Side-chain substitutions in a minibinder against CyaY

The target was the iron-sulfur cluster assembly protein CyaY from Moritella: MTDSEFHQQVDELLISFEEIIDDSDVELDYENSNSILTLYCRDGSQIILNKQTPLHQIWVATKTNGHHFELIHDVWVDNRTQQVLSAVLTDAVKNQGGENVSF

The starting binder was an 87-residue minibinder: SRAEIEARVKGHLDEMKKLKAQLIKVVGAGKASPGGKLNPAQKAEVKAIKKEFLASARSIYKLTADPAVKQAVQQLLSEFYAVEKSQ

Predicted structure:
């Protein structure tokens, strides 16, 4: 995967997450700045997603954990735990704010 | 055809530029209002503008792999988010 392909994959993913939030009835504030997506959770904590271009990874910081996701067969998978990014994000938003958003 | 794809891509890029200009107007109107904040109607307008903007960006990514076009989309995304954050 080239750096250009990686950037497109990340843009498409972050756009999809923003669309899911905006189309939901859930009050989940977020900000995208310089390809860093920050979710502002109801408990005052944040979930931060940023790209690591040299590694072709998405790094996600939740309240309790850090994750390093790689794209494996069109799915973003944590290289340590094998957890799927969409599931990690869904669980983190629920755990940190009680909101049910299916990513 | 290649010519049809290029025309559709240009149409989406033009739409993104137009939607960014619309966002600038709505954010500017909010800053000029008493309190310097967007009212609920303006917030709804920002959300609608953003939905169309992001849909156009996604459409371009589905139509082409041209690196120069992808870079133009990424630049427009960055500029749009900067305007959104300025409020």
């Amino acid at each position: 995967m080239t750096d250009s392909e990686f950037h497109q994959q990340v843009d498409e993913l972050l756009i999809s997450f923003e669309e899911i939030i905006d189309d939901s009835d859930v009050e989940l504030d977020y900000e995208n700045s310089n390809s860093i997506l920050t979710l502002y959770c109801r408990d005052g904590s944040q979930i931060i997603l940023n790209k690591q271009t040299p590694l072709h990874q998405i790094w996600v910081a939740t309240k309790t954990n850090g994750h390093h996701f790689e794209l494996i067969h069109d799915v973003w998978v944590d290289n340590r735990t094998q957890q799927v990014l969409s599931a990690v994000l869904t669980d983190a938003v629920k755990n940190q704010g009680g909101e049910n958003v299916s990513f | 055809s290649r010519a049809e794809i290029e025309a559709r891509v240009k149409g989406h890029l033009d739409e993104m530029k137009k939607l960014k200009a619309q966002l600038i107007k709505v954010v500017g109107a909010g800053k000029a209002s008493p309190g310097g904040k967007l009212n609920p109607a303006q917030k709804a307008e920002v959300k609608a503008i953003k939905k169309e903007f992001l849909a156009s960006a996604r459409s371009i990514y589905k139509l082409t792999a041209d690196p120069a076009v992808k870079q133009a989309v990424q630049q427009l995304l960055s500029e749009f988010y900067a305007v959104e954050k300025s409020q």

All structures and binding effects described here were computed rather than measured, so experiments might show something different.

The first candidate changed binder lysine 51 to aspartate, which, according to the prediction, made it far worse at holding the target. Lys51, on helix 2, had formed a salt bridge with target Asp23, and the variant had no reliable pose. Placing one negative charge opposite another probably turned attraction into repulsion. The starting design remained the parent, the best design so far and the basis for the next substitution.

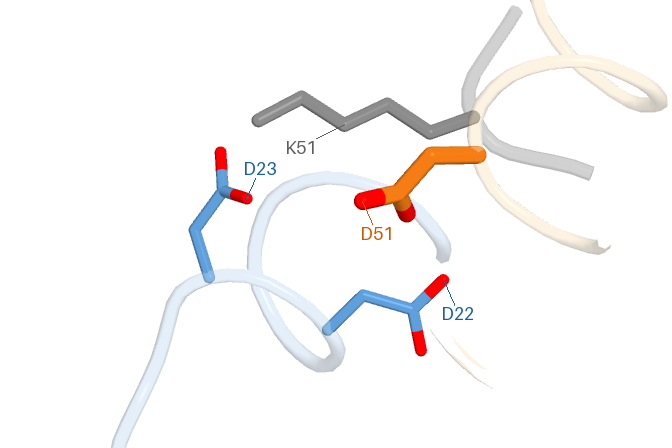
Binder lysine 51 to aspartate beside target Asp22 and Asp23, with the old side chain gray, the new one orange and target residues blue. Throughout, dashed lines are the polar contacts of just the one model drawn; the description keeps to bonds found in a majority of the models.

For arginine 58 to isoleucine with glutamine 74 to phenylalanine, predicted binding was greatly weakened. Binder Arg58, on helix 2, had paired with target Glu19, while Gln74, on helix 3, had only grazed target His7, Gln8 and Asp11. No convincing complex emerged. Hydrophobic groups may have suited this polar surface poorly, but their effects could not be separated.

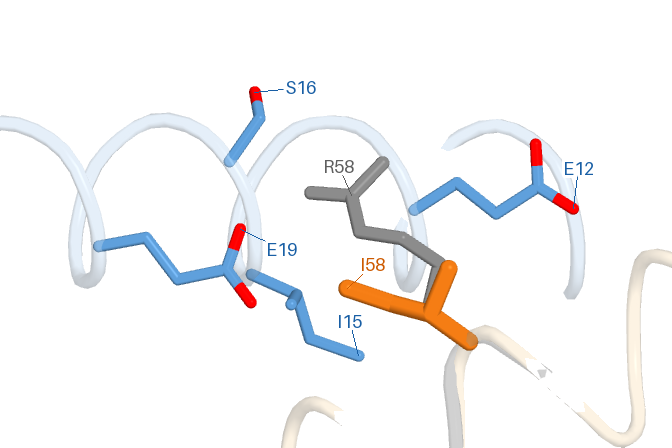
Binder arginine 58 to isoleucine, overlaid on the parent's pose, with target Glu12, Ile15, Ser16 and Glu19.

The candidate with lysine 47 to valine and alanine 55 to lysine was predicted to bind far less tightly than the parent. On helix 2, binder Lys47 had rested against target Asp22 and hydrogen-bonded to its backbone, while Ala55 had brushed target Glu19. The variant could not be placed with confidence, leaving the cause open.

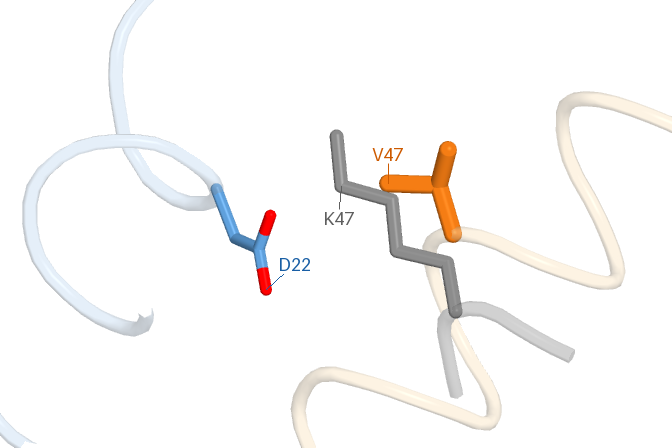
Binder lysine 47 to valine, with target Asp22.

Carrying lysine 47 to proline, the binder was expected to be about as strong as the parent. Pro47 made no lasting contact, and the pose shifted. Binder Lys50 switched its salt bridge from target Glu18 to Asp22, and binder Leu54 and Arg58 gained packing while Lys50 and Tyr61 lost some. The contacts of Lys47 therefore seemed replaceable, although proline was not kept.

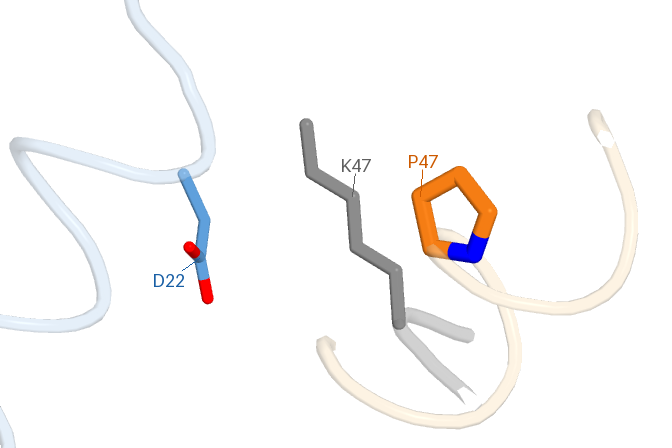
Binder lysine 47 to proline, with target Asp22.

When alanine 57 to tyrosine and arginine 58 to tyrosine were applied together, modelled binding weakened sharply. Binder Ala57 had scarcely reached target Ile15, whereas Arg58 had supplied the positive charge for target Glu19. No dependable pose remained, perhaps because of the lost charge, the bulk of two rings, or both.

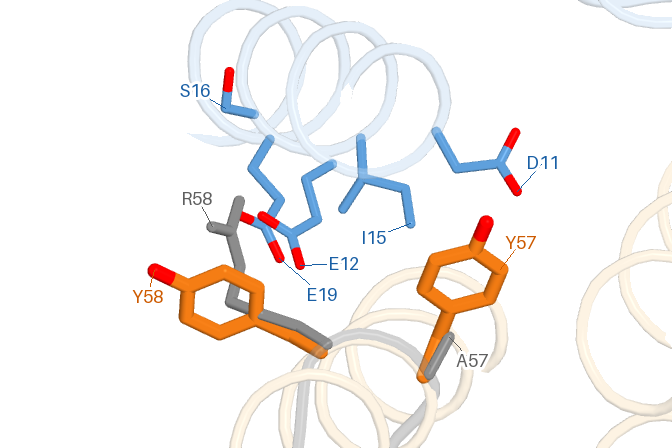
Binder alanine 57 and arginine 58 to tyrosine, overlaid on the parent's pose, with target Asp11, Glu12, Ile15, Ser16 and Glu19.

Under lysine 70 to glutamine, predicted affinity rose greatly, and this candidate became the parent. On helix 3, binder Lys70 had hydrogen-bonded to target Ser4 and Gln8 and packed against the latter; the shorter, neutral glutamine bonded to the Ser4 backbone. Elsewhere, binder Arg58 gained a salt bridge to target Glu12, binder Leu54 met target Glu19, and binder Lys50 traded target Glu18 for Asp22, while Lys47 and Lys50 lost packing. Glutamine may have let the whole interface settle better, though a similar rearrangement with Pro47 had brought no gain.

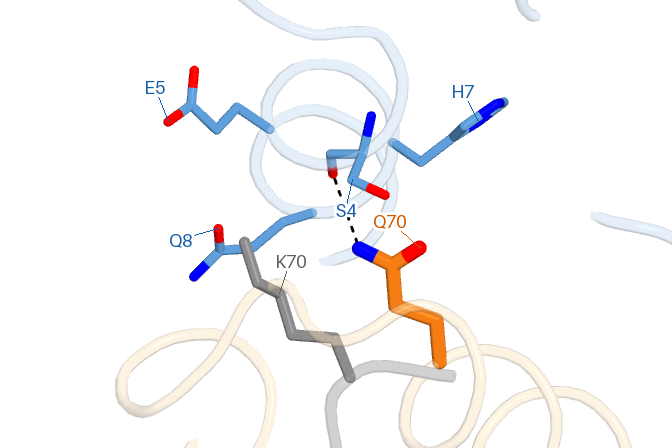
Binder lysine 70 to glutamine, with target Ser4, Glu5, His7 and Gln8.

According to the prediction, lysine 50 to threonine left the binder much worse at holding the target than the new parent. Binder Lys50, on helix 2, had formed a salt bridge with target Asp22 and a hydrogen bond with target Tyr30. Threonine hardly reached either, and binder Lys85 lost its bridge to target Glu31. The position apparently needed length, positive charge or both.

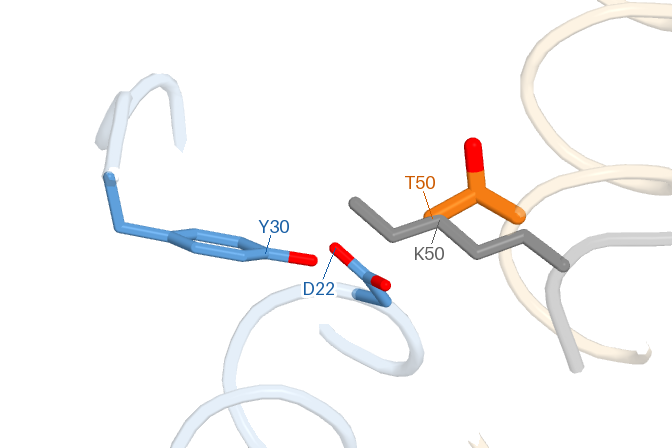
Binder lysine 50 to threonine, with target Asp22 and Tyr30.

For arginine 58 to lysine, computed binding was essentially unchanged, and the parent stayed. Lysine preserved the salt bridge to target Glu19 and the packing against Glu12 and Ile15. It hydrogen-bonded to target Ser16 but gave up the Glu12 bridge, and some packing elsewhere disappeared. Either long, positive side chain seemed to suit this acidic patch.

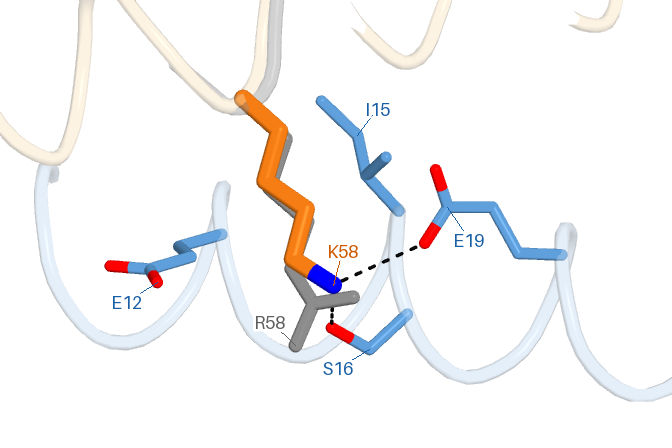
Binder arginine 58 to lysine, with target Glu12, Ile15, Ser16 and Glu19.

The leucine 54 to glutamine candidate was predicted to bind much less tightly. Binder Leu54, on helix 2, had lain against target Ile15 and Glu19. Glutamine still touched Ile15 and hydrogen-bonded to target Glu18, which also regained binder Lys50. However, binder Arg58 and Lys62 lost interactions with target Glu12, and binder Ala65 lost its packing against target Ser4. New polar bonds apparently could not replace a well-fitted hydrophobic side chain.

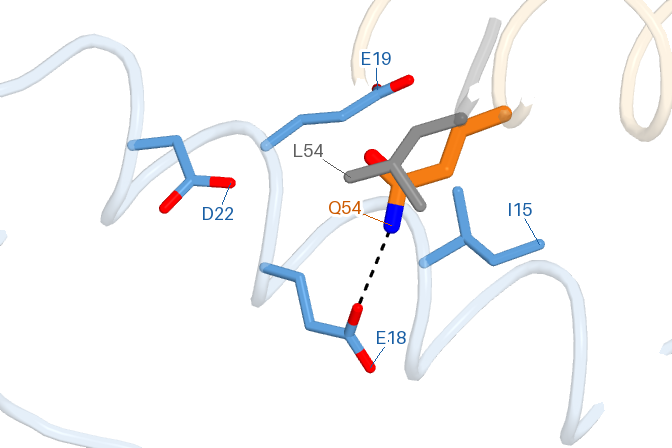
Binder leucine 54 to glutamine, with target Ile15, Glu18, Glu19 and Asp22.

Carrying arginine 58 to tyrosine alone, the binder was expected to be far weaker than the parent. A neutral ring could not reproduce arginine's salt bridges to target Glu12 and Glu19, and no credible pose was found. Since lysine had been tolerated, charge and flexibility were the likely requirements.

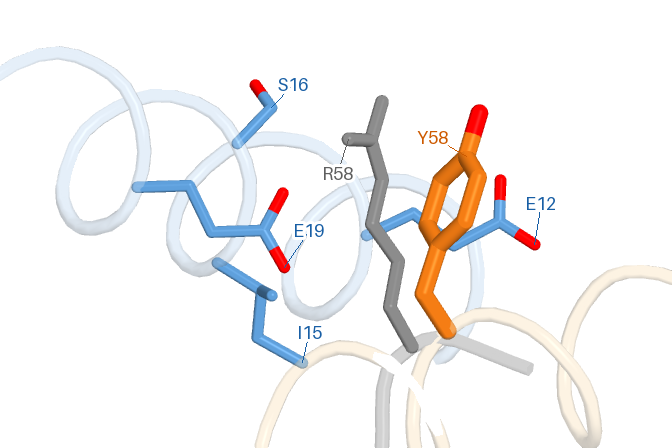
Binder arginine 58 to tyrosine, with target Glu12, Ile15, Ser16 and Glu19.

When glycine 11 to alanine and tyrosine 81 to histidine were applied, modelled binding strengthened, and both passed into the parent. Binder position 11, on helix 1, made no persistent target contact with either residue. On helix 3, His81 kept tyrosine's hydrogen bond to target Glu18 and packing against target Asn32, and added a bond to the Asn32 backbone. Binder Lys50 and Leu54 also engaged Glu18. The extra contacts may have helped, as may alanine's preference for helices, but neither substitution was tested alone.

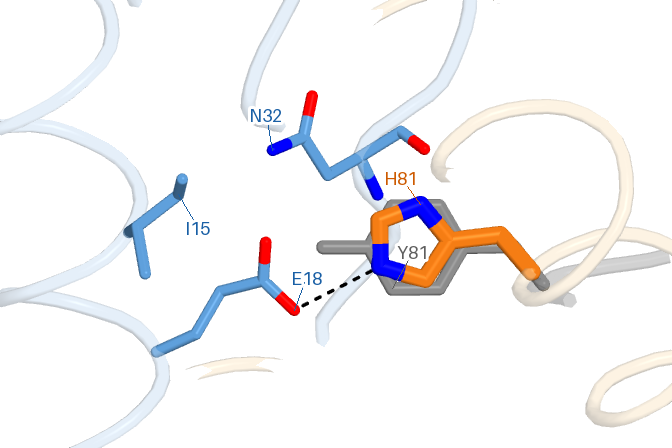
Binder tyrosine 81 to histidine, with target Ile15, Glu18 and Asn32.

Under tyrosine 61 to serine, predicted affinity fell steeply. Binder Tyr61, on helix 2, had spread across target Gln8, Asp11, Glu12 and Ile15. Serine retained only the Glu12 packing and a backbone hydrogen bond with Gln8, while binder Lys50 and His81 each lost their newly gained bond. The broad ring probably helped seat the binder on the target helix.

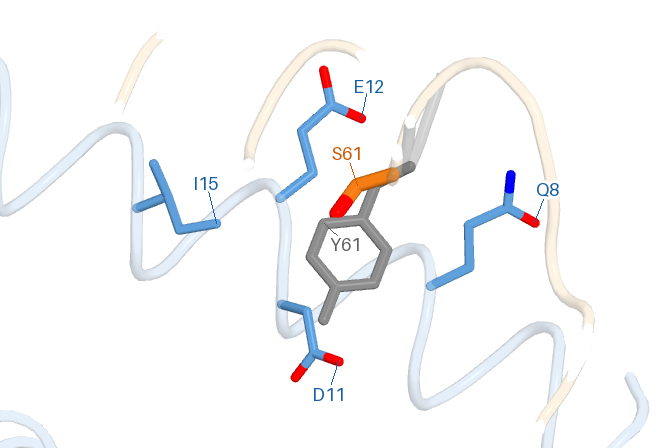
Binder tyrosine 61 to serine, with target Gln8, Asp11, Glu12 and Ile15.

By the prediction, glutamine 70 to serine made the binder far worse at holding the target. Serine lost the hydrogen bond to the backbone of target Ser4, merely skimming that residue and Gln8. Binder Lys62 and Ala65 lost packing too. Removing lysine's charge thus seemed insufficient; glutamine's reach probably mattered as well.

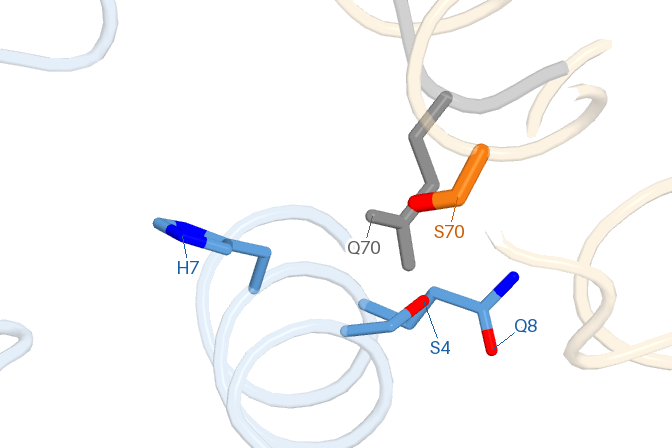
Binder glutamine 70 to serine, with target Ser4, His7 and Gln8.

For tyrosine 61 to arginine with glutamine 70 to leucine, computed binding was severely weakened, and no trustworthy pose emerged. The pair removed both the ring that covered the target helix and the amide that bonded to target Ser4. Either loss could have been responsible.

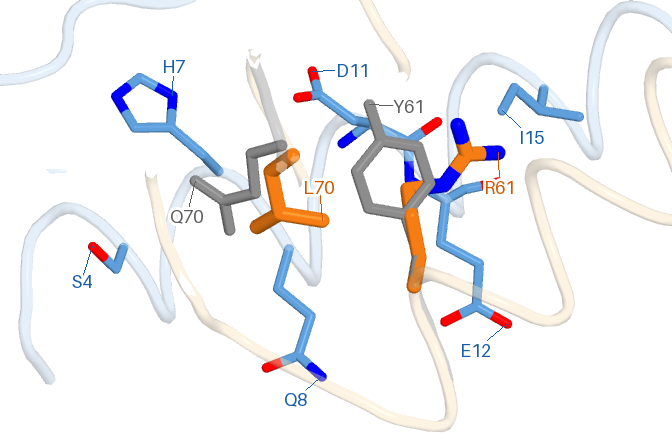
Binder tyrosine 61 to arginine and glutamine 70 to leucine, overlaid on the parent's pose, with target Ser4, His7, Gln8, Asp11, Glu12 and Ile15.

The candidate combining tyrosine 61 to glutamate with proline 67 to leucine was predicted to bind far less tightly, and its placement was uncertain. Binder Pro67, on helix 3, had only brushed target Ser4, so the extensively packed Tyr61 seemed the greater loss, though this pair could not establish that.

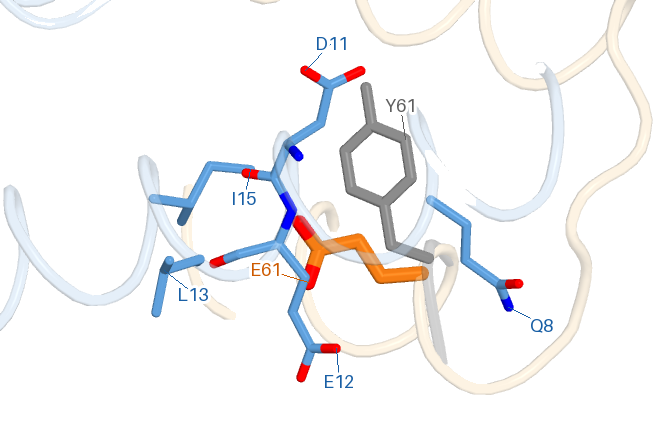
Binder tyrosine 61 to glutamate, overlaid on the parent's pose, with target Gln8, Asp11, Glu12, Leu13 and Ile15.

Carrying only tyrosine 61 to glutamate, the binder was again expected to be far weaker, with no reliable pose. This substitution was therefore sufficient without Leu67. Besides removing the ring, it probably brought a negative charge too near target Asp11 and Glu12.

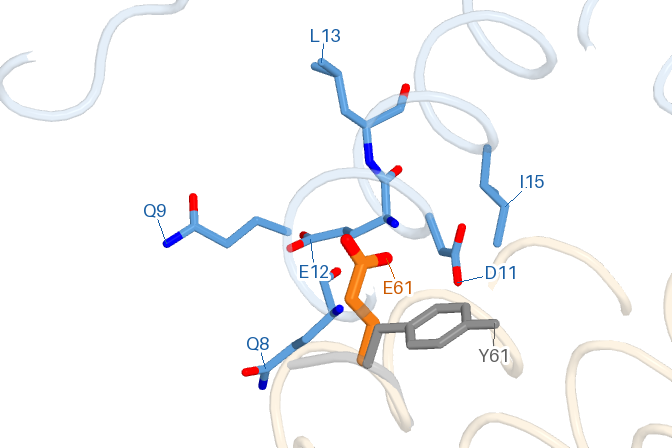
Binder tyrosine 61 to glutamate, overlaid on the parent's pose, with target Gln8, Gln9, Asp11, Glu12, Leu13 and Ile15.

When histidine 81 to arginine was applied, modelled binding strengthened, giving a new parent. Arginine replaced the hydrogen bond to target Glu18 with a salt bridge and still lay against target Asn32, though without the backbone bond. Binder Ala65 gained a backbone hydrogen bond with target Ser4. The new charge pair plausibly helped outweigh the loss of contacts from binder Lys50 and Leu54 to Glu18, and of packing between binder Lys85 and target Glu31.

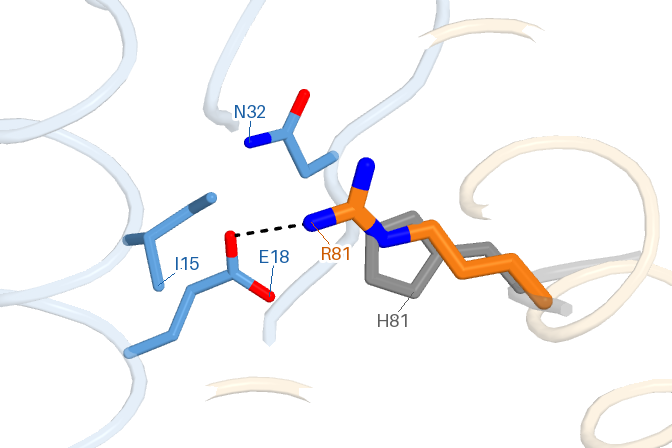
Binder histidine 81 to arginine, with target Ile15, Glu18 and Asn32.

Under arginine 81 to isoleucine, predicted affinity dropped far below the parent's. Isoleucine lost target Glu18 and hardly met Asn32, while hydrogen bonds from binder Ala65 to target Ser4 and binder Gln74 to target Asp11 vanished. Tyrosine, histidine and arginine could all donate a hydrogen bond to Glu18, and isoleucine's inability to do so likely explained the drop.

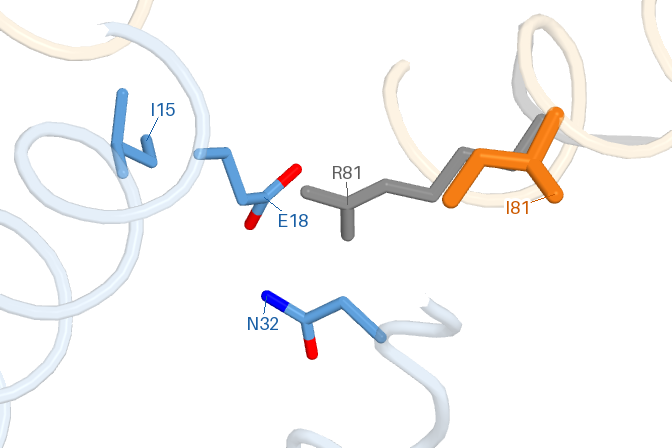
Binder arginine 81 to isoleucine, with target Ile15, Glu18 and Asn32.

According to the prediction, arginine 81 to valine with lysine 85 to serine made the binder much worse at holding the target. These helix 3 positions had formed salt bridges with target Glu18 and Glu31, respectively. Neither short, neutral replacement could do so, and no convincing complex remained, but the separate cost of losing Lys85 was unknown.

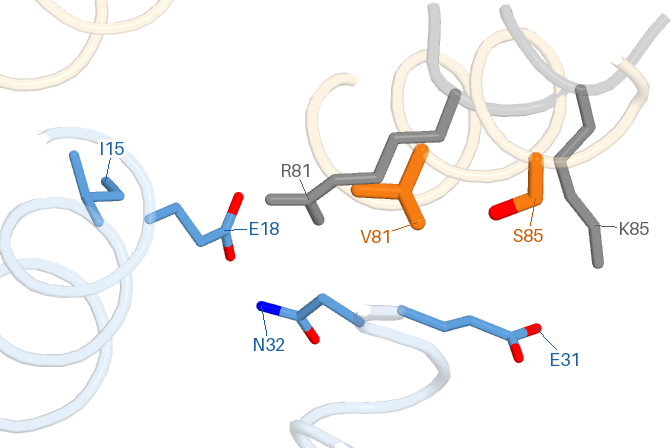
Binder arginine 81 to valine and lysine 85 to serine, with target Ile15, Glu18, Glu31 and Asn32.

The best design overall, predicted to bind far better than the start, carried glycine 11 to alanine, lysine 70 to glutamine and tyrosine 81 to arginine: SRAEIEARVKAHLDEMKKLKAQLIKVVGAGKASPGGKLNPAQKAEVKAIKKEFLASARSIYKLTADPAVQQAVQQLLSEFRAVEKSQ

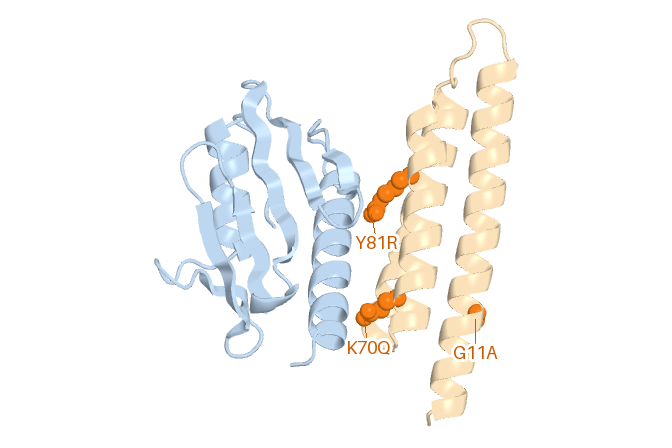
The final complex, with the target pale blue, the binder pale orange and the side chains that differ from the start as orange spheres.

The predictions favored long, positive binder side chains facing the target's acids: Lys50 opposite Asp22, Lys51 opposite Asp23, arginine or lysine at 58 opposite Glu12 and Glu19, and Arg81 opposite Glu18. Binder Lys85 also paired with target Glu31, but was never changed alone. Shape appeared to matter alongside charge. The favored binder had hydrophobic Leu54 against target Ile15, aromatic Tyr61 across the target helix, and a neutral Gln70 long enough to reach the backbone of target Ser4, while position 47 seemed less important. The predictions argued against acidic residues at binder positions 51 and 61, small side chains at 50, 61 and 70, a polar replacement at 54, and hydrophobic replacements for the arginines at 58 and 81.